# Editing a nanobody against UPF0102 protein F6R98_01345

Target, UPF0102 protein F6R98_01345 from Gammaproteobacteria: MKGGAARRDNAHLVSGRQAEDCALTFLEKNGLRLLDRNFLCRGGEIDLIMLDGVQLVFVEVRFRSSSRFGGAAESVDGRKQARIARAASWYMSSRRLDCPARFDVVAVSPGNEELKVDWIPDAFHGGES

Starting nanobody: QVQLVESGGGLAKPGGSLRLSCVATGTIDELLIMGWYRQAPGKDRELVAEIPSEGYTLYADSVKGRFTISRDDAKNAVYLQMSDLKSEDTAVYYCNIHSLNAVGSRNKIAQYWGQGTRVTVSS

In silico complex, binder last:
Amino acid sequence: MKGGAARRDNAHLVSGRQAEDCALTFLEKNGLRLLDRNFLCRGGEIDLIMLDGVQLVFVEVRFRSSSRFGGAAESVDGRKQARIARAASWYMSSRRLDCPARFDVVAVSPGNEELKVDWIPDAFHGGES
Amino acid sequence: QVQLVESGGGLAKPGGSLRLSCVATGTIDELLIMGWYRQAPGKDRELVAEIPSEGYTLYADSVKGRFTISRDDAKNAVYLQMSDLKSEDTAVYYCNIHSLNAVGSRNKIAQYWGQGTRVTVSS
Repeated sequence: MKGGAARRDNAHLVSGRQAEDCALTFLEKNGLRLLDRNFLCRGGEIDLIMLDGVQLVFVEVRFRSSSRFGGAAESVDGRKQARIARAASWYMSSRRLDCPARFDVVAVSPGNEELKVDWIPDAFHGGES
Repeated sequence: QVQLVESGGGLAKPGGSLRLSCVATGTIDELLIMGWYRQAPGKDRELVAEIPSEGYTLYADSVKGRFTISRDDAKNAVYLQMSDLKSEDTAVYYCNIHSLNAVGSRNKIAQYWGQGTRVTVSS
């Protein structure tokens, strides 16, 4: 009971939306501009689509209940990376975009009084298969 | 060749209002993101508000409830209605846009910044 109660009292868990909003605010403060969010296509989805200058940035937002895991890229397995890359390719080709692009990961985790953000620019590369 | 023409800055008293305007001139096929940034002396440039063509309008926490951004794509314009002005709002305000223009069979993204319009809030 005490262990369960303690975990339940720590249920100030960051919701997926709260984590995404936190990541967005952080990235905006770092000069990125929001173009679209929660983009869905057949075979994939992207949490945030942003611009860094004229470079297109596809962002995967991860919530962690613990910062014990290393870089946030380790939490995005190859199948998830492939799905993100597929969605990004569709996004760019359907708009006939001619611009550089990259994939970023933002890990959001609980902190003492506010959320902690770990931003990994260029966290993985698309099109490996 | 796109140029941004900002207007509406000036001197205001605390509690007052100003309306900033930014009109983009030149050839623009589509406006993706329009927004306002500000920079106080000795501070980093910070986002005030932005309004993409799709997605949610975003505001800095310090201006929520007091400032309203809007866009008029027919006029290639973005506006910032500032109300309940405070001394902390004193800054140079910069218009920023991202455009999308066809170049041959492809679409290219370009970013433009205005020269800035000064807003001073003082008694």

Residues are numbered sequentially along each chain, without an antibody numbering scheme. All structures and binding outcomes here are computed predictions, not measurements.

The site centres on target strands carrying Arg33, Leu34, Leu35, Asp36, Arg37, Leu51 and Leu56. Helices supply Glu28, Lys29 and Arg95, while loops supply Val54 and the stretch from Arg96 to Cys99. The site therefore mixes hydrophobic surface with charges of both signs.

Every edit is in the binder. Each trial builds on the current lead, initially the starting nanobody, and is compared with it.

## Trial 1: Glu50→Ile/Asn96→Gly

Glu50, in CDR2, hydrogen-bonds to the backbone of target Leu34 but sits near the like-charged target Glu28. Asn96, in CDR3, hydrogen-bonds to target Arg33.

The variant shows a large loss in predicted affinity, and no reliable pose emerges. Neither new side chain can hydrogen-bond, which may cost more than removing the repulsion gains.

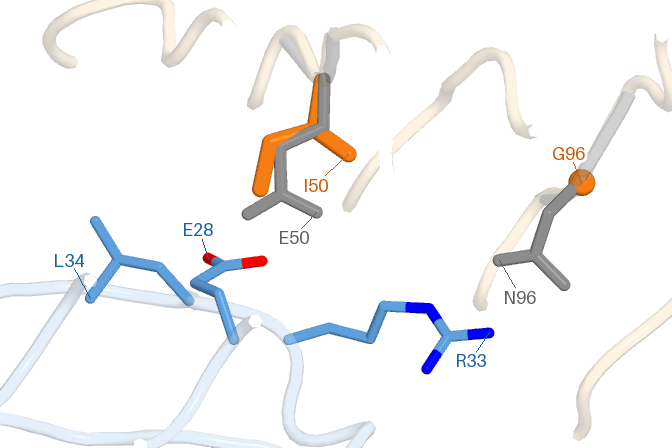
Glu50→Ile/Asn96→Gly overlaid on the earlier pose near target Glu28, Arg33 and Leu34, with old side chains gray, new ones orange and target residues blue. Here and below, any dashes link polar atoms that lie close in one sampled model; some don't hold up in repeat predictions, and the text doesn't count them.

## Trial 2: Leu58→Asn/His98→Ala/Ser105→Gly/Gln111→Glu

Leu58, in CDR2, rests on target Leu24 and Leu34. In CDR3, His98 lies against target Arg33 and Leu51 and hydrogen-bonds to the backbone of Gly53. Ser105 grazes target Arg96, and Gln111 grazes target Gly53 and Val54.

The edits make the modelled binder stickier, and this variant becomes the current lead. Glu111 forms a salt bridge with target Arg33, while Asn58, Ala98 and Gly105 make only glancing contact and binder Ile109 leaves target Leu97. The new charge pair plausibly outweighs the lost packing, although no edit is isolated.

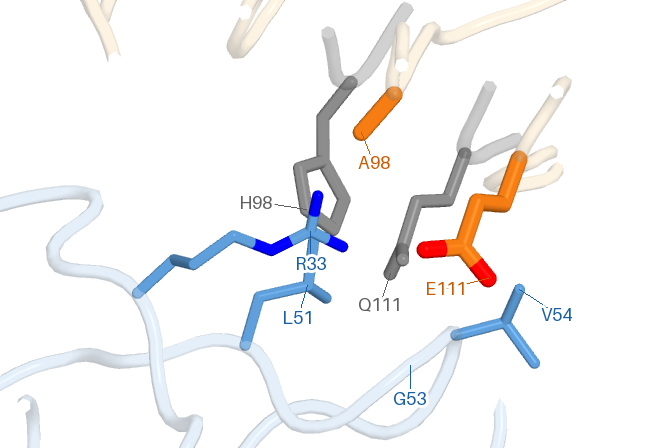
His98→Ala and Gln111→Glu with target Arg33, Leu51, Gly53 and Val54.

## Trial 3: Ile33→Tyr/Ile109→Phe

Ile33, in CDR1, packs against target Arg33 and Leu35. Ile109, in CDR3, sits among target Leu51, Val54 and Cys99.

If tested, this pair is expected to come out behind the current lead. Tyr33 keeps target Arg33 but loses Leu35. Phe109 gives up target Val54 and adds Leu35, Leu56 and Leu97, and binder Arg106 gains a salt bridge to target Asp98. Touching more residues need not mean fitting better, and one or both rings may suit this surface less well than isoleucine.

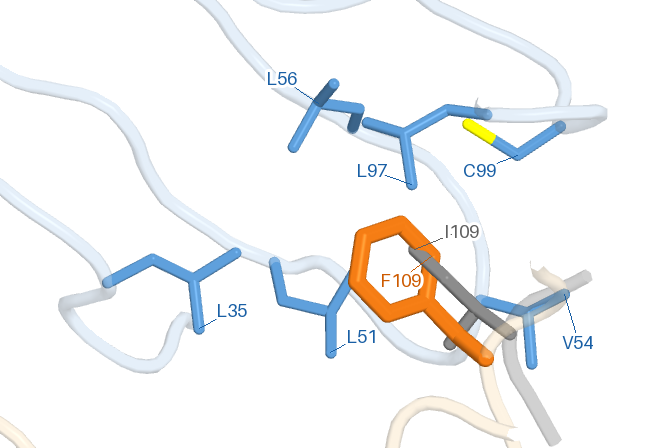
Ile109→Phe among target Leu35, Leu51, Val54, Leu56, Leu97 and Cys99.

## Trial 4: Leu32→His/Tyr56→Trp/Ala98→Ile/Glu111→Asp

Binder Leu32, in CDR1, contacts target Leu35, and Tyr56, in CDR2, lies against target Arg37. Ala98 brushes target Arg33 and Leu51, while Glu111 pairs with that arginine.

Predicted affinity falls steeply, with no dependable pose. The shorter aspartate may not reach the arginine, and the other edits change shape or polarity at contact points. Any of them could be responsible.

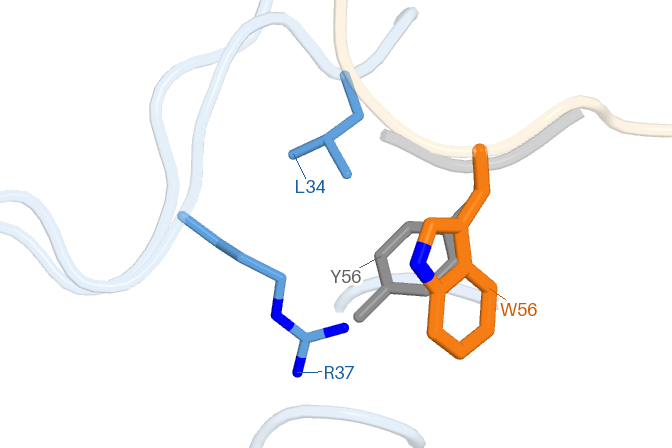
Tyr56→Trp overlaid on the earlier pose near target Leu34 and Arg37.

## Trial 5: Glu50→Lys/Asn96→Ser

In the current lead, Glu50 lies against target Arg33, still close to target Glu28. Asn96 hydrogen-bonds to the same arginine.

These edits leave the binder far less sticky in the prediction, and its placement is uncertain. Lysine might complement target Glu28, but it also brings positive charge beside Arg33, and serine may be too short for the hydrogen bond. Together with trial 1, this suggests that at least one of the original residues matters.

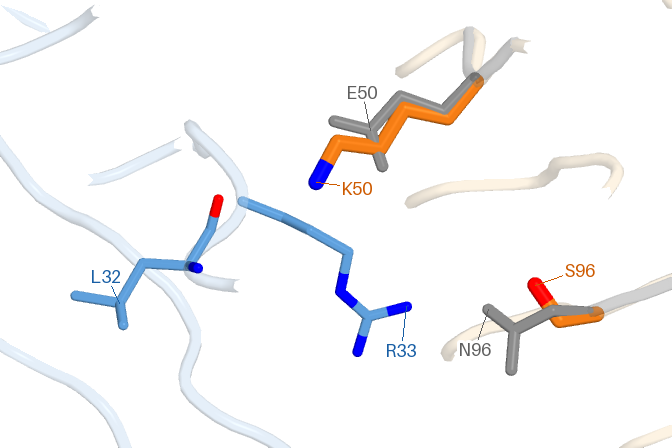
Glu50→Lys/Asn96→Ser overlaid on the earlier pose near target Leu32 and Arg33.

## Trial 6: Leu32→Thr/Tyr56→Ser/Asn58→Asp/Asn107→Tyr

Binder Leu32 and Tyr56 cover target Leu35 and Arg37, respectively, and Asn58 skims target Glu28. Asn107, in CDR3, touches target Leu97, hydrogen-bonds to the backbone of Arg95, and pairs its own backbone with those of Arg96 and Asp98.

In a test, the variant is predicted to trail the current lead badly. No trustworthy pose is available to explain why. Smaller side chains at 32 and 56 probably sacrifice packing, and Asp58 would put an acid near target Glu28.

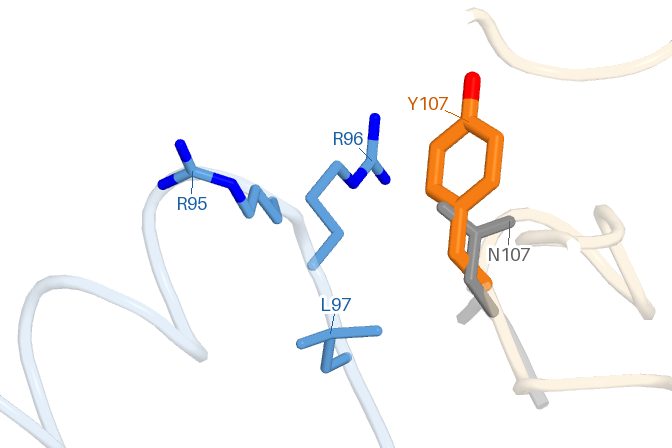
Asn107→Tyr beside target Arg95, Arg96 and Leu97.

## Trial 7: Leu32→Thr/Tyr56→Lys

This pair changes binder Leu32, which meets target Leu35, and Tyr56, whose ring meets target Arg37.

The result is a large predicted affinity loss, without a credible pose. Threonine offers less hydrophobic surface, and lysine would bring a positive charge toward the arginine. The threonine is shared with trial 6, but it is never tried alone.

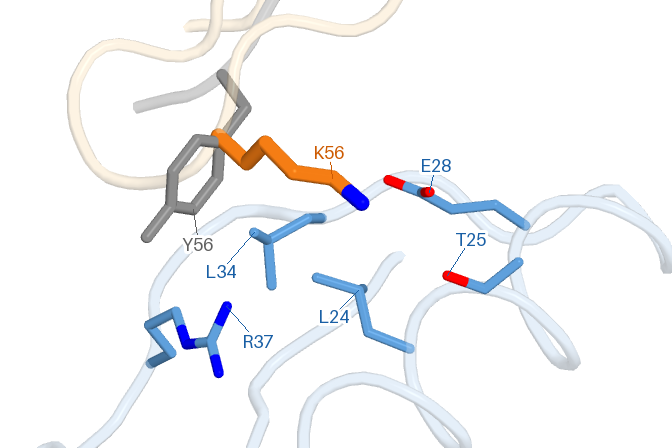
Tyr56→Lys with target Leu24, Thr25, Glu28, Leu34 and Arg37.

## Trial 8: Arg106→Asn/Asn107→Asp

Arg106, in CDR3, rests against target Asp98. Its neighbour Asn107 bonds to the target backbone at Arg95, Arg96 and Asp98.

The edited binder is modelled as much less sticky and finds no convincing pose. The pair removes a positive charge and adds a negative one near target Asp98, so repulsion is a reasonable suspect. Aspartate also lacks asparagine's side-chain hydrogen-bond donor.

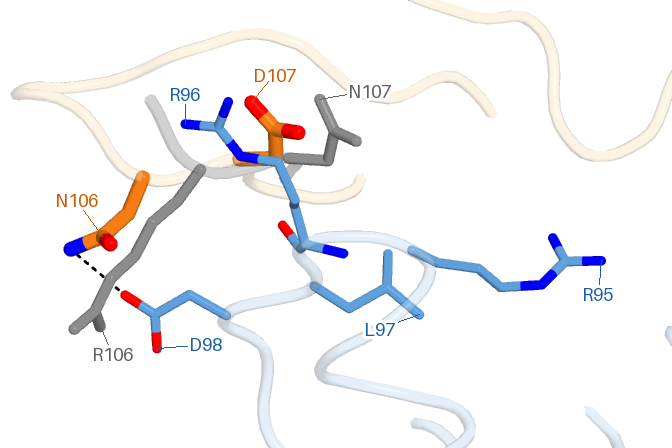
Arg106→Asn/Asn107→Asp beside target Arg95, Arg96, Leu97 and Asp98.

## Trial 9: Ile33→Asp/Tyr56→Ile

Binder Ile33 spans target Arg33 and Leu35, while Tyr56 contacts target Arg37.

Were it tested, this variant would be expected to finish far behind the current lead, and its pose is unresolved. Aspartate could attract target Arg33 but would be a poor partner for Leu35. Isoleucine at 56 lacks the flat aromatic face that often suits an arginine.

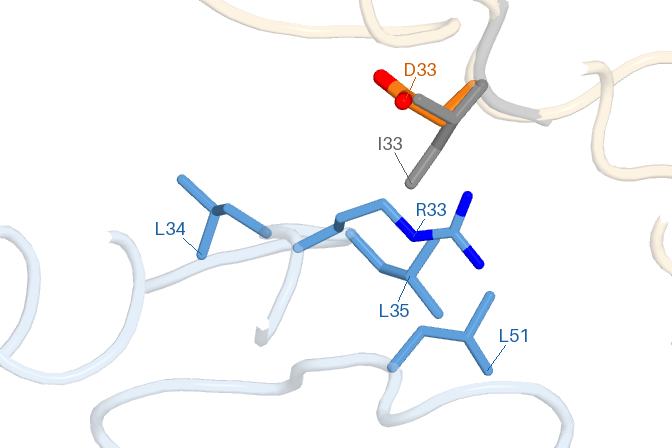
Ile33→Asp overlaid on the earlier pose near target Arg33, Leu34, Leu35 and Leu51.

## Trial 10: Arg106→Lys/Ile109→Leu

Arg106 touches target Asp98, and Ile109 nestles against target Leu51, Val54 and Cys99. Both edits are chemically conservative.

Predicted affinity drops. Lys106 and Leu109 keep the same partners, so the contacts do not explain the loss. A finer difference in shape, such as where the side chain branches at 109, may matter.

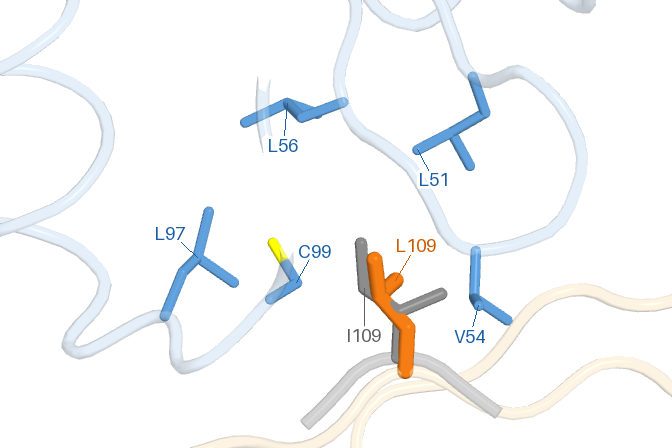
Ile109→Leu among target Leu51, Val54, Leu56, Leu97 and Cys99.

## Trial 11: Arg106→Glu/Asn107→Trp

Arg106 lies beside target Asp98, and Asn107 runs along the target backbone from Arg95 to Asp98, also touching Leu97.

The pair makes the computed binder far less sticky, with no settled pose. As in trial 8, this part of CDR3 becomes more negative near an acidic target residue. The bulky tryptophan may also disturb the backbone pairing.

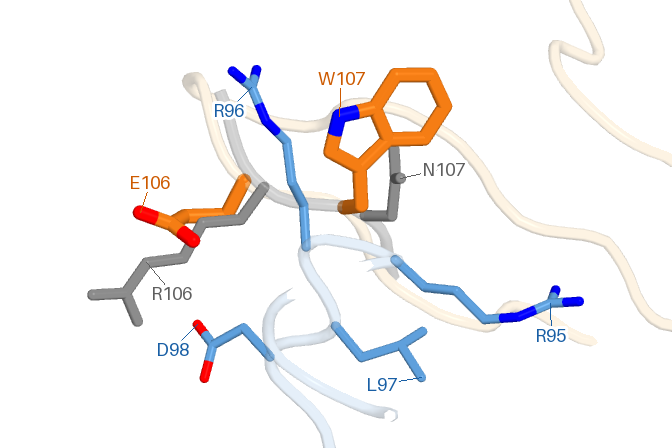
Arg106→Glu/Asn107→Trp beside target Arg95, Arg96, Leu97 and Asp98.

## Trial 12: Ser99→Ala/Ala110→Tyr

Both positions are in CDR3. Ser99 has no persistent target contact, and Ala110 only brushes target Val54.

If tested, the variant is predicted to come out ahead, and it becomes the current lead. Ala99 still makes no lasting contact, and Tyr110 only brushes the same valine. The contacts leave the gain unexplained, though an effect on loop shape is possible.

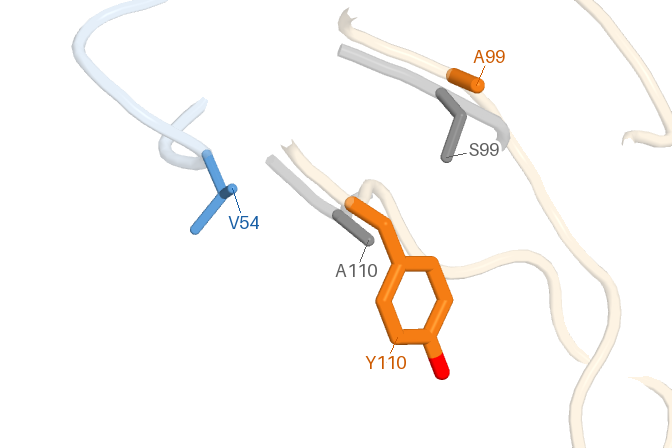
Ser99→Ala/Ala110→Tyr with target Val54.

## Trial 13: Leu31→Ile/Pro52→Ser

Leu31, in CDR1, makes no lasting contact with the target. Pro52, in CDR2, lightly touches target Leu34.

The variant shows a large gain in predicted affinity and takes over as the current lead. Ile31 remains out of steady contact, and Ser52 grazes target Leu34 and Leu35. The clearer changes are elsewhere: binder Glu54 and Tyr56 now meet target Asp36, and binder Leu100 meets target Arg95. Removing proline's backbone constraint may let the loops settle more closely, but Ile31 could also contribute.

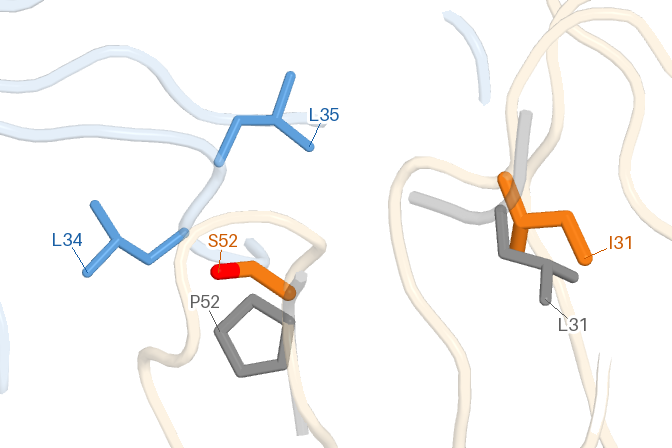
Leu31→Ile/Pro52→Ser with target Leu34 and Leu35.

## Trial 14: Asn107→Leu/Tyr110→Gly

Asn107 retains its bonds to the target backbone and its contact with target Leu97. Tyr110 skims target Val54.

In the model, the edits leave the binder about as sticky as before, so the current lead stays. Leu107 loses target Arg95 and Leu97 but keeps the backbone pairing with Arg96 and Asp98, and Gly110 still skims Val54. Binder Glu54 and Leu100 lose their recent contacts, Tyr56 gains target Leu35, and Lys108 trades a hydrogen bond for packing at target Asp98. Backbone pairing needs no particular side chain, which may explain the tolerance.

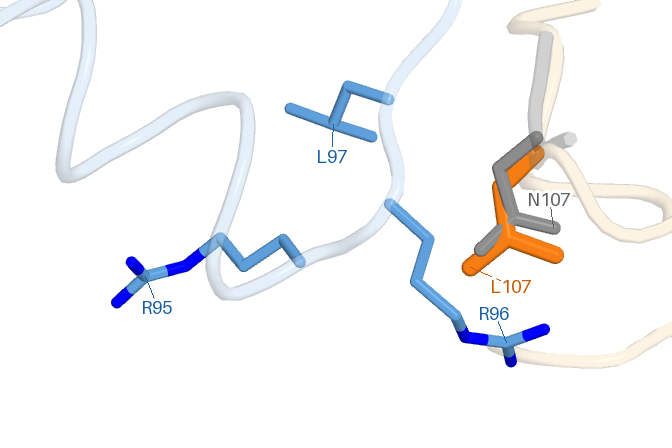
Asn107→Leu beside target Arg95, Arg96 and Leu97.

## Trial 15: Asn107→His/Ile109→Tyr

Asn107 binds along the target's Arg95 to Asp98 stretch. Ile109 now contacts target Leu51, Val54, Leu56, Leu97 and Cys99.

On testing, this pair is expected to fall behind the current lead. His107 bonds to the target backbone at Arg95, Arg96 and Asp98, but its backbone pairing with Arg96 is gone. Tyr109 loses target Cys99. Binder Glu54 and Leu100 lose their contacts with target Asp36 and Arg95, and Lys108 loses its hydrogen bond to the backbone of target Asp98. Similar losses are tolerated in trial 14, so the altered pairing or the fit at 109 is the likelier cause.

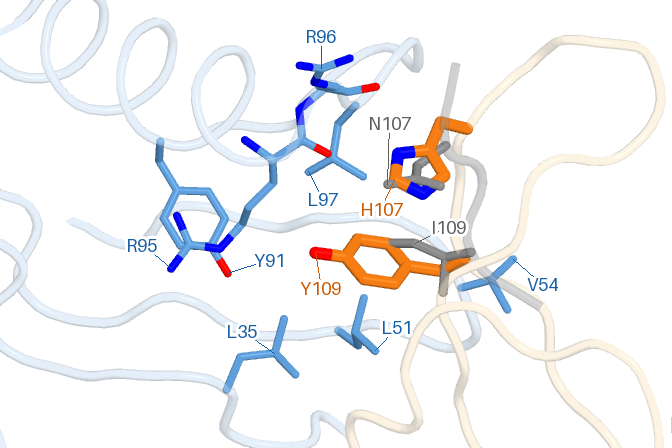
Asn107→His/Ile109→Tyr with target Leu35, Leu51, Val54, Tyr91, Arg95, Arg96 and Leu97.

## Trial 16: Leu100→Arg/Arg106→Leu

In CDR3, Leu100 packs against target Arg95 and Leu97, and Arg106 against target Asp98.

Predicted affinity is about level, and the current lead is retained. Arg100 hydrogen-bonds to the backbone of target Arg95 and touches Leu97, but presses against the like-charged Arg96. Leu106 still contacts target Asp98, so a positive charge at 106 appears dispensable in this combination. Binder Ile33 and Tyr56 gain packing, binder Leu32 loses it, and Asn107 rearranges its hydrogen bonds. These changes may roughly cancel.

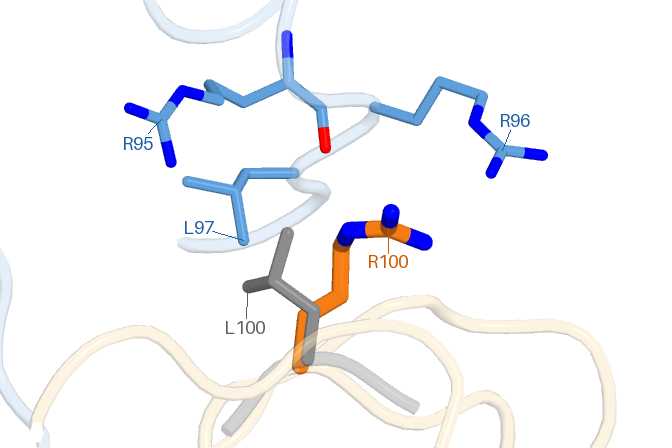
Leu100→Arg beside target Arg95, Arg96 and Leu97.

## The resulting design

The best design comes from trial 13 and carries Leu31→Ile/Pro52→Ser/Leu58→Asn/His98→Ala/Ser99→Ala/Ser105→Gly/Ala110→Tyr/Gln111→Glu. It is predicted to bind far better than the starting nanobody, with a confidently modelled interface.

Final sequence: QVQLVESGGGLAKPGGSLRLSCVATGTIDEILIMGWYRQAPGKDRELVAEISSEGYTNYADSVKGRFTISRDDAKNAVYLQMSDLKSEDTAVYYCNIAALNAVGGRNKIYEYWGQGTRVTVSS

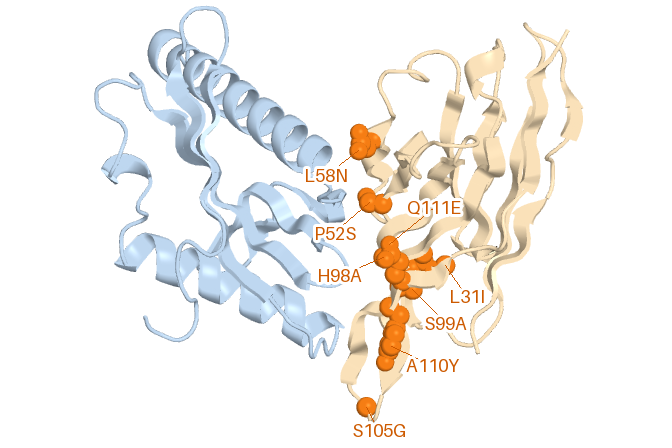
The whole final complex, with the target pale blue, the binder pale orange and side chains that differ from the start as orange spheres.

## What this target wants

The predictions favor polar partners around target Arg33: Glu111 for a salt bridge, Asn96 for a hydrogen bond and Glu50 alongside. They also favor branched hydrophobic side chains, with binder Leu32 and Ile33 on target Leu35, and Ile109 in the patch around target Leu51 and Leu97. Binder Tyr56 supplies an aromatic face against target Leu34, Asp36 and Arg37.

Backbone pairing from binder position 107 to target Arg96 and Asp98 helps carry the interface, with asparagine or leucine accommodated. At the edges, binder Lys108, Glu30 and Asp61 form salt bridges with target Asp98, Arg95 and Lys29, respectively, although none of the three is varied.

The predictions disfavor acids at binder positions 106 and 107, aromatic rings at 107 and 109, and replacing the Glu50 and Asn96 pair or the residues at 32, 33 and 56. Because edits always come in groups, these cautions apply most firmly to the combinations tried. Positions with little direct contact deserve attention too, since the standout predicted gain comes from Ile31 and Ser52 together.